Engineer: How does a nanobody grip a helical surface where greasy side chains sit among glutamates, burying the former without stranding the charges? Our target is an ABM domain-containing protein from Phaeosphaeriaceae.

Target sequence: MAASATPQAAITTSVHVKVIVDPVNTAAFLAALKRAQTVVTALPESVSWELYHKPEAPGEFRYTENWNASLEWIMAAAAENEACQEYFATTEKMLIKPREMEVWTRMDGDGWVVLKE

Starting nanobody: QVQLVESGGGLVQPGGSLRLSCAASGFTISSSIMGWFRQDPGKEREFVAALSWNAGLAAYADSVKGRFTISRDNAKNTLYLQMNNPKPEDTAVYYCARRVKRGAVDDERAYDYWGQGTQVTVSS

The two are predicted to dock like this:
């Protein structure tokens, strides 16, 4: 049996966020988001974090937070984290429309999870 | 002074609908996680739903998922619980609560401020 050199990276909750900011606020938005990302990804329960954009649609972003934690825990942790609170308060006025936040459960098993080296 | 006042309770038929309101004063409702709890006489208080401070995420007890929806209106500083397809086991006094302490959003001990409650009775 091989030694356990790879940590177990269970993902129980995936939070998907879509934001559309006024393009003039892009730099300020990304700066605020980076500060929040830094604090979130320092948590042991955070497994991975990615940001996406559409070059043809300036100001439109999607980020994905994958967590080894329940939704209930994530909601509490975010509320208790001043950097998260500051991010939402600061960026609220930059948005063209309300954030779209969705919660998903990763389908484990049957080969649906493929991690490449 | 923080106050939470529930309203909208009453008698409802199974399969009908009812909307509870919680008017908040003394704080801005979007500054906190807000929750709904319920209690039958002689039983412990039970978690129903919680809404994140930014209204982006909501958690529900398994017994109400798909039937109840938590929401709010920031302009009215009011939290709502939409109860669709209620069942006799949903009969309880419903409480609105504001989370202030640390702890899981479904743990009543994380909530410091509570309303007086509103009775919901689902006829059998």
């Amino acid at each position: 049996m091989a030694a356990s050199a790879t940590p177990q990276a269970a993902i129980t909750t995936s939070v998907h966020v879509k934001v559309i900011v006024d393009p003039v606020n892009t730099a300020a938005f990304l700066a605020a988001l980076k500060r929040a990302q830094t604090v979130v990804t320092a948590l042991p329960e955070s497994v991975s974090w990615e940001l996406y954009h559409k070059p043809e649609a300036p100001g439109e972003f999607r980020y994905t937070e994958n967590w080894n934690a329940s939704l209930e825990w994530i909601m509490a942790a975010a509320a208790e984290n001043e950097a998260c609170q500051e991010y939402f308060a600061t960026t609220e006025k930059m948005l063209i429309k309300p954030r779209e936040m969705e919660v998903w459960t990763r389908m484990d098993g049957d080969g649906w999870v493929v991690l490449k080296e | 002074q923080v106050q939470l006042v529930e309203s909208g309770g009453g008698l409802v038929q199974p399969g009908g609908s009812l909307r509870l309101s919680c008017a908040a004063s003394g704080f801005t409702i979007s500054s906190s996680i807000m929750g709904w709890f319920r209690q039958d006489p002689g039983k412990e208080r039970e978690f129903v739903a919680a809404l994140s401070w930014n209204a982006g995420l909501a958690a529900y007890a398994d017994s109400v998922k798909g039937r109840f929806t938590i929401s709010r209106d920031n302009a009215k500083n009011t939290l709502y619980l939409q109860m669709n397809n209620p069942k006799p086991e949903d009969t309880a006094v419903y409480y609105c609560a504001r989370r202030v302490k640390r702890g899981a959003v479904d743990d009543e001990r994380a909530y410091d401020y509570w309303g007086q409650g509103t009775q919901v009775t689902v006829s059998s």

Analyst: Every structure and binding outcome here is a computational prediction, not a laboratory measurement. Numbering runs sequentially along each chain, without an antibody scheme. Changes are always in the binder, and each candidate faces its parent, the best design so far.

Engineer: Binder L57 in CDR2 rests on target M75 and M101, while G103 in CDR3 grazes target A76 and E80. Would L57V with G103S be an upgrade?

Analyst: No, a large predicted downgrade. No reliable pose emerges, so contacts cannot explain it. Valine may fall short of the methionines, or the loop may need glycine's flexibility.

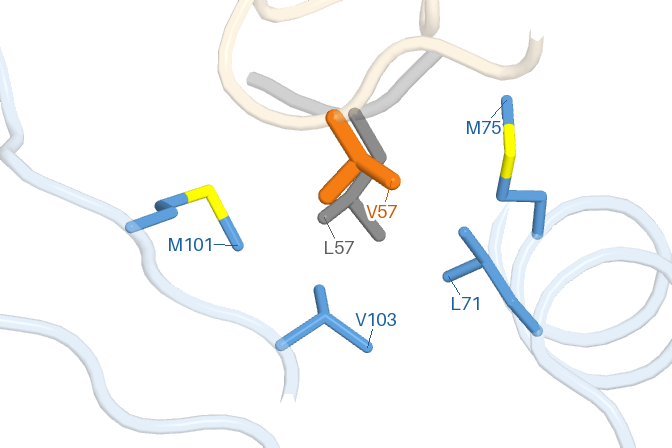
L57V near target L71, M75, M101 and V103, with the old side chain gray, the new one orange and target residues blue. In every panel, a dashed line is a polar contact in that particular model; the description keeps to bonds found in a majority of the models.

Engineer: Binder N54 in CDR2 lies against target F88. Does N54H, with L57I at the methionine contact, improve binding, or is it a liability?

Analyst: It's a severe liability in the model. Histidine keeps F88 and adds target M101, and isoleucine keeps both methionines, so the contacts leave the loss unexplained.

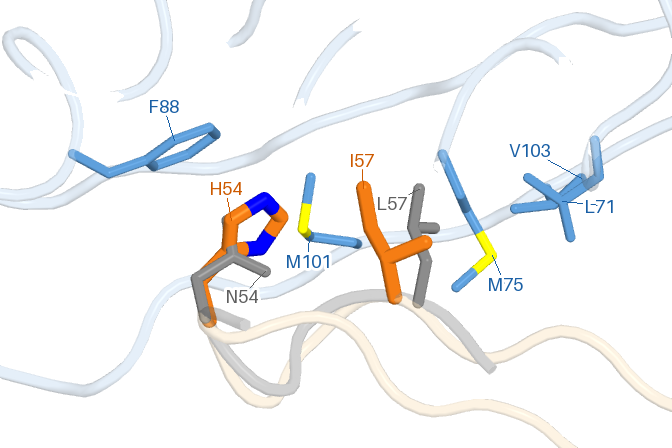
L57I and N54H near target L71, M75, F88, M101 and V103.

Engineer: Binder L51 in CDR2 skims target M75. Binder R99 in CDR3 touches target A76 and forms a salt bridge with E80. L51P plus R99W: keep or toss?

Analyst: Toss; predicted binding worsens greatly, with no dependable pose. Tryptophan cannot pair charges with E80, and proline may distort the backbone leading into CDR2.

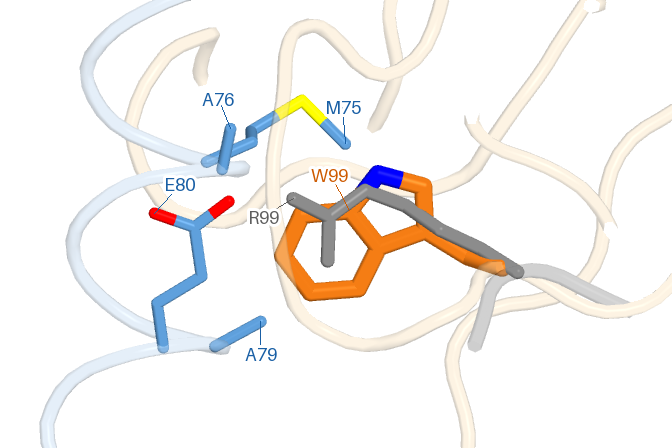
R99W laid onto the parent's pose, near target M75, A76, A79 and E80.

Engineer: In CDR3, binder R102 also forms a salt bridge with target E80, and D106 sits against target E72. Suppose someone swaps in R102G and D106N. An upgrade?

Analyst: Yes, a predicted upgrade, and the new parent. G102 hydrogen-bonds to E80 through its backbone, N106 stays against E72, and binder V105 gains a backbone-to-backbone hydrogen bond with E72. Removing a negative charge beside a glutamate may help, as may a more flexible loop; their shares are unknown.

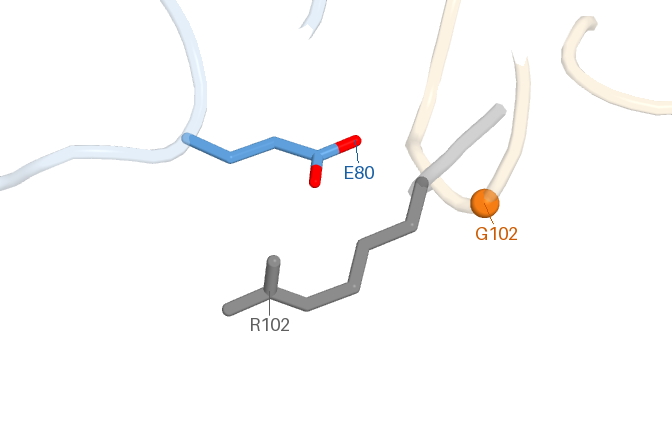
R102G beside target E80.

Engineer: Binder S31 in CDR1 has no stable contact, S52 in CDR2 brushes target M75, and V105 meets target E72, M75 and A76. Do S31K, S52L and V105A help or hurt?

Analyst: They improve predicted binding, and all carry forward. L52 covers M75 and target A79, plausibly burying more nonpolar surface. A105 gives up A76 but retains the backbone bond, while K31 only grazes target A79 and Q85. Elsewhere, binder W53 leaves target A78, A79 and F88, but binder I33 gains M75, A55 gains F88, and N54 hydrogen-bonds to Q85. The credit belongs to the set.

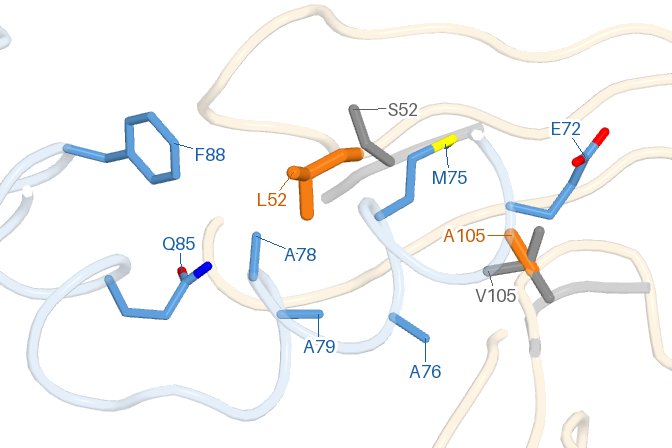
V105A and S52L near target E72, M75, A76, A79 and F88.

Engineer: In CDR3, binder A104 touches target E72, and D112 has no lasting contact. A104P with D112A: keep or toss?

Analyst: Toss; modelled binding falls sharply and the pose becomes uncertain. Either change might disturb the loop's shape.

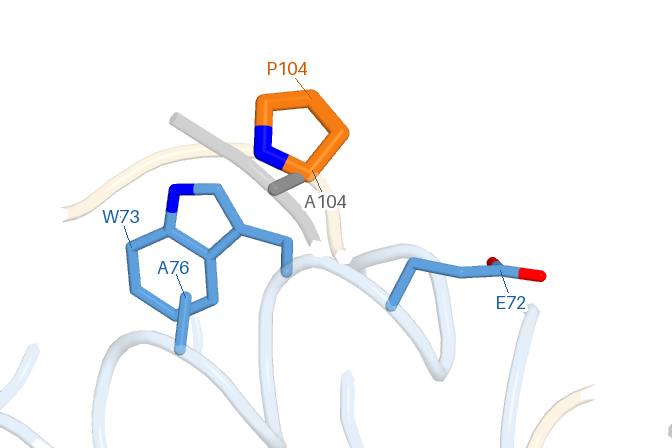
A104P laid onto the parent's pose, near target E72, W73 and A76.

Engineer: Binder N54 touches target F88 and hydrogen-bonds to target Q85 and, through its backbone, target R99. Would N54A be an upgrade alongside A104P, at the E72 contact, and A110W, at a CDR3 position off the interface?

Analyst: No, more of a wash in the predictions, so the parent stays. A54 retains only F88, P104 still meets E72, and W110 finds no partner. Proline is tolerable here, which casts suspicion on D112A in the previous candidate.

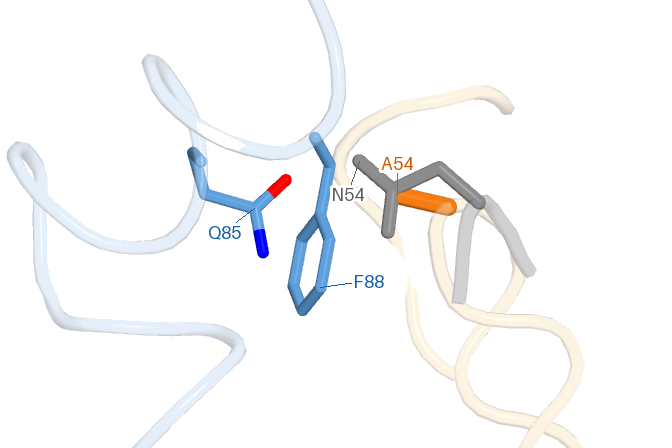
N54A near target Q85 and F88.

Engineer: Binder I29 in CDR1 makes no steady contact. Does I29P improve binding when combined with A104P and with R99H, replacing the arginine paired with target E80, or is the set a liability?

Analyst: Neither; it's computed as neutral and isn't adopted. P29 stays off the target and P104 stays on E72. H99 keeps target A76 but loses the salt bridge, while binder I33 gains A76. That bridge may be dispensable here, or its loss offset.

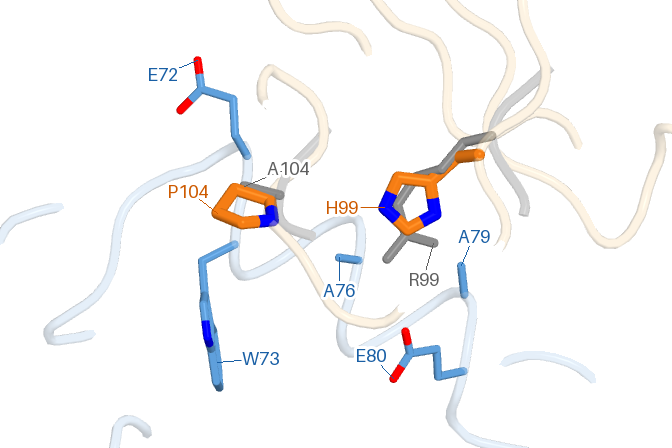
R99H and A104P near target E72, W73, A76, A79 and E80.

Engineer: Then just I29P, away from the target, and N54A, beside target Q85 and F88: keep or toss?

Analyst: Keep; predicted binding improves, making this the parent. A54 loses the Q85 bond but holds F88 and the backbone bond to target R99, and binder L52 now reaches F88. A smaller neighbor may let leucine settle, while P29, still without contacts, may stiffen CDR1. Both changes appear in neutral candidates, so context seems to matter.

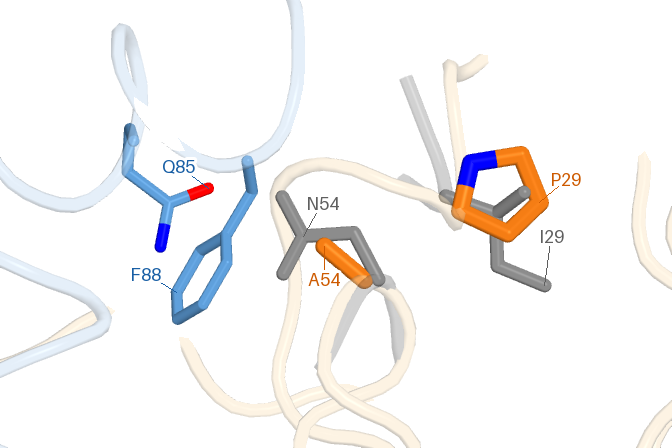
N54A and I29P, with target Q85 and F88.

Engineer: Binder L52 spans target M75, A79 and F88, A55 touches F88, and A105 contacts target E72 and M75. Suppose we take L52W, A55L and A105N. An upgrade?

Analyst: No, a steep predicted downgrade, without a credible pose. Each side chain grows at an existing contact, so crowding is plausible.

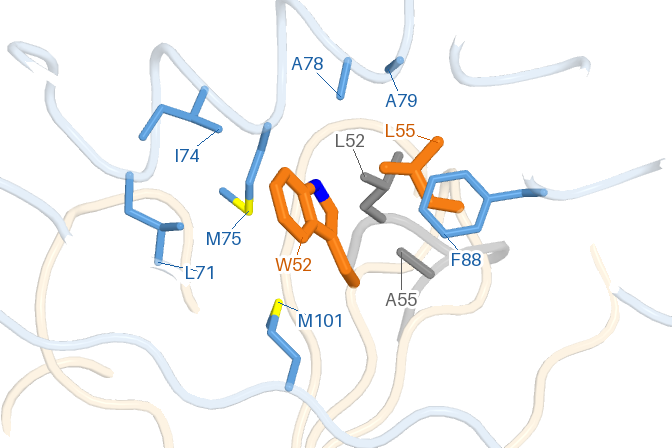
L52W and A55L near target L71, M75, A79, F88 and M101.

Engineer: Binder K31 grazes target Q85, A55 rests on target F88, and A59 in CDR2 meets target L71, E72 and M75. Are K31R, A55L and A59V an improvement or a liability?

Analyst: A predicted liability. R31 gains a salt bridge with target E82, L55 adds target R99 and M101, and V59 keeps alanine's partners. But binder L52 loses F88 and L57 loses L71, suggesting that the added bulk displaces useful packing.

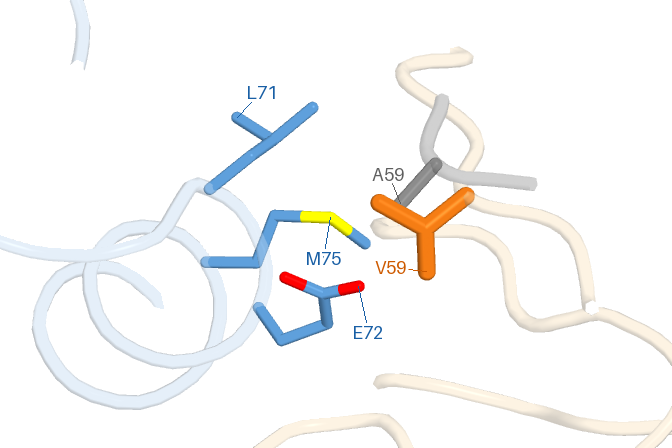
A59V near target L71, E72 and M75.

Engineer: Binder L51 skims target M75, G103 skims target A76, and A104 touches target E72. L51R, G103K and A104Q: keep or toss?

Analyst: Toss; computed binding worsens. Q104 hydrogen-bonds to target S70 and the backbone of target W73, but R51 and K103 make only glancing contact. Binder A59 loses M75, and binder K101 loses target E80. The new bonds may come at the cost of overall fit.

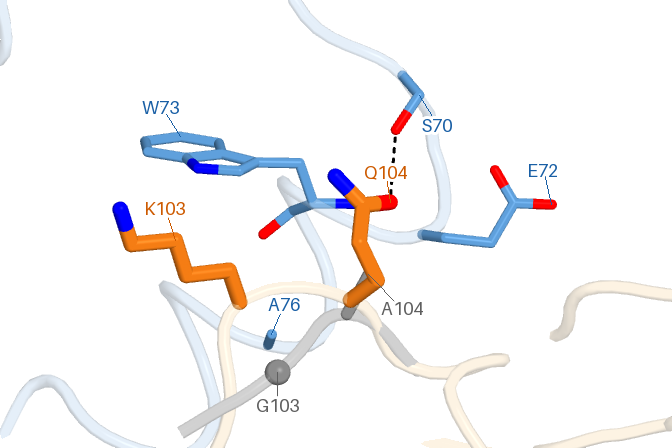
A104Q and G103K near target S70, E72, W73 and A76.

Engineer: Binder A50, at the start of CDR2, brushes target M75; L57 covers target L71, M75 and M101; A105 sits on target E72 and M75. Would A50Y, L57H and A105K be an upgrade?

Analyst: No, a major predicted downgrade, with no trustworthy pose. Larger or more polar groups all around M75 probably suit that nonpolar patch poorly.

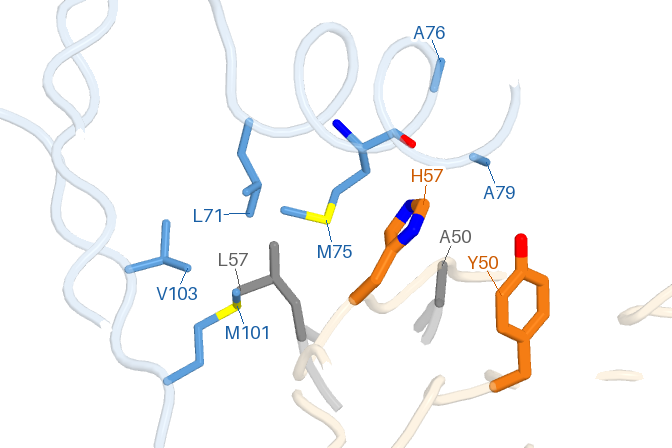
L57H and A50Y near target L71, M75, A76, A79 and M101.

Engineer: Binder R99 holds target A76 and E80, and N106 lies against target E72. Does R99H with N106S help or hurt?

Analyst: It hurts predicted binding. S106 keeps E72, but H99 scarcely reaches A76 or E80. Losing the salt bridge may matter, though R99H also appears in a neutral candidate, so serine or the different parent could contribute.

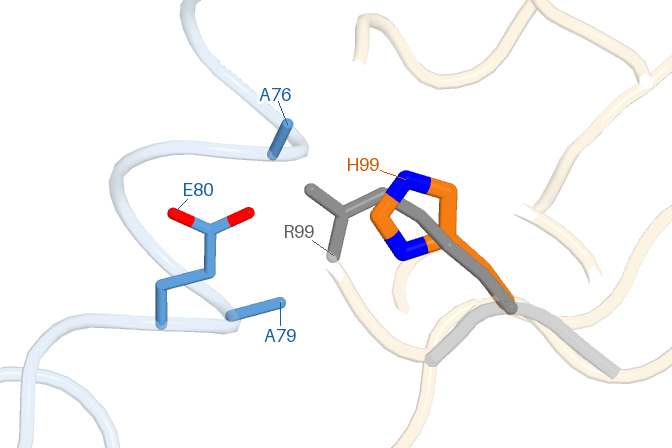
R99H near target A76, A79 and E80.

Engineer: L57I, on target L71, M75 and M101, together with R99N, at the E80 salt bridge: keep or toss?

Analyst: Toss; expected binding is far worse. N99 has no stable contact. I57 keeps L71 and M101 but trades M75 for target V15 and V103. Binder I33 gains target A76, while L52 loses target F88 and A59 loses M75. Both the lost charge pair and shifted packing could contribute.

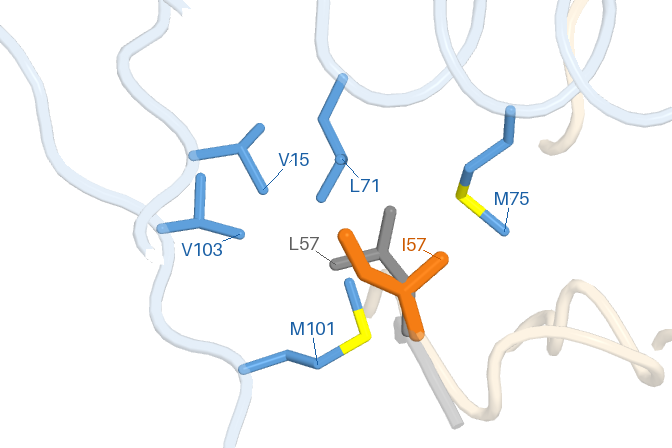
L57I near target V15, L71, M75, M101 and V103.

Engineer: Which design comes out best overall?

Analyst: The one carrying I29P, S31K, S52L, N54A, R102G, V105A and D106N. It is predicted to bind far better than the start, with a confidently modelled interface.

Final nanobody: QVQLVESGGGLVQPGGSLRLSCAASGFTPSKSIMGWFRQDPGKEREFVAALLWAAGLAAYADSVKGRFTISRDNAKNTLYLQMNNPKPEDTAVYYCARRVKGGAANDERAYDYWGQGTQVTVSS

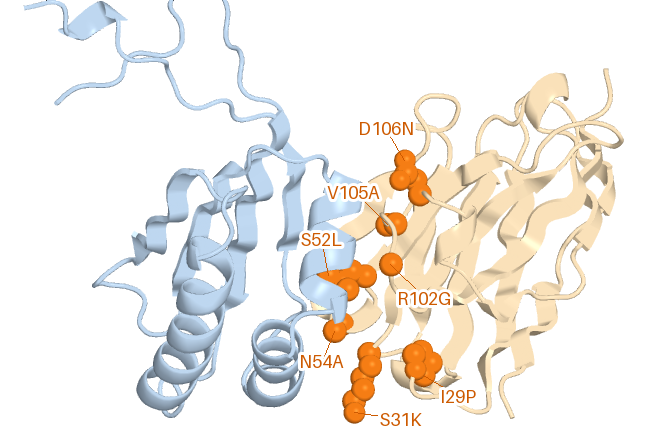
The final complex, target pale blue and binder pale orange, with side chains that differ from the start as orange spheres.

Engineer: So what does this target want from a binder?

Analyst: The predictions favor aliphatic cover over target L71, M75, A79, F88 and M101, supplied by binder I33, L52 and L57, with small alanines at 54, 55 and 59. Along the acidic edge, they favor binder R99 paired with target E80, K101 alongside, backbone hydrogen bonds from G102 to E80 and A105 to target E72, and neutral N106 beside E72.

They disfavor crowding the snug positions, or adding polar contacts at the expense of existing packing. Every candidate replacing binder L57 fares far worse. Since changes always come in groups, these are patterns rather than proven single-residue effects.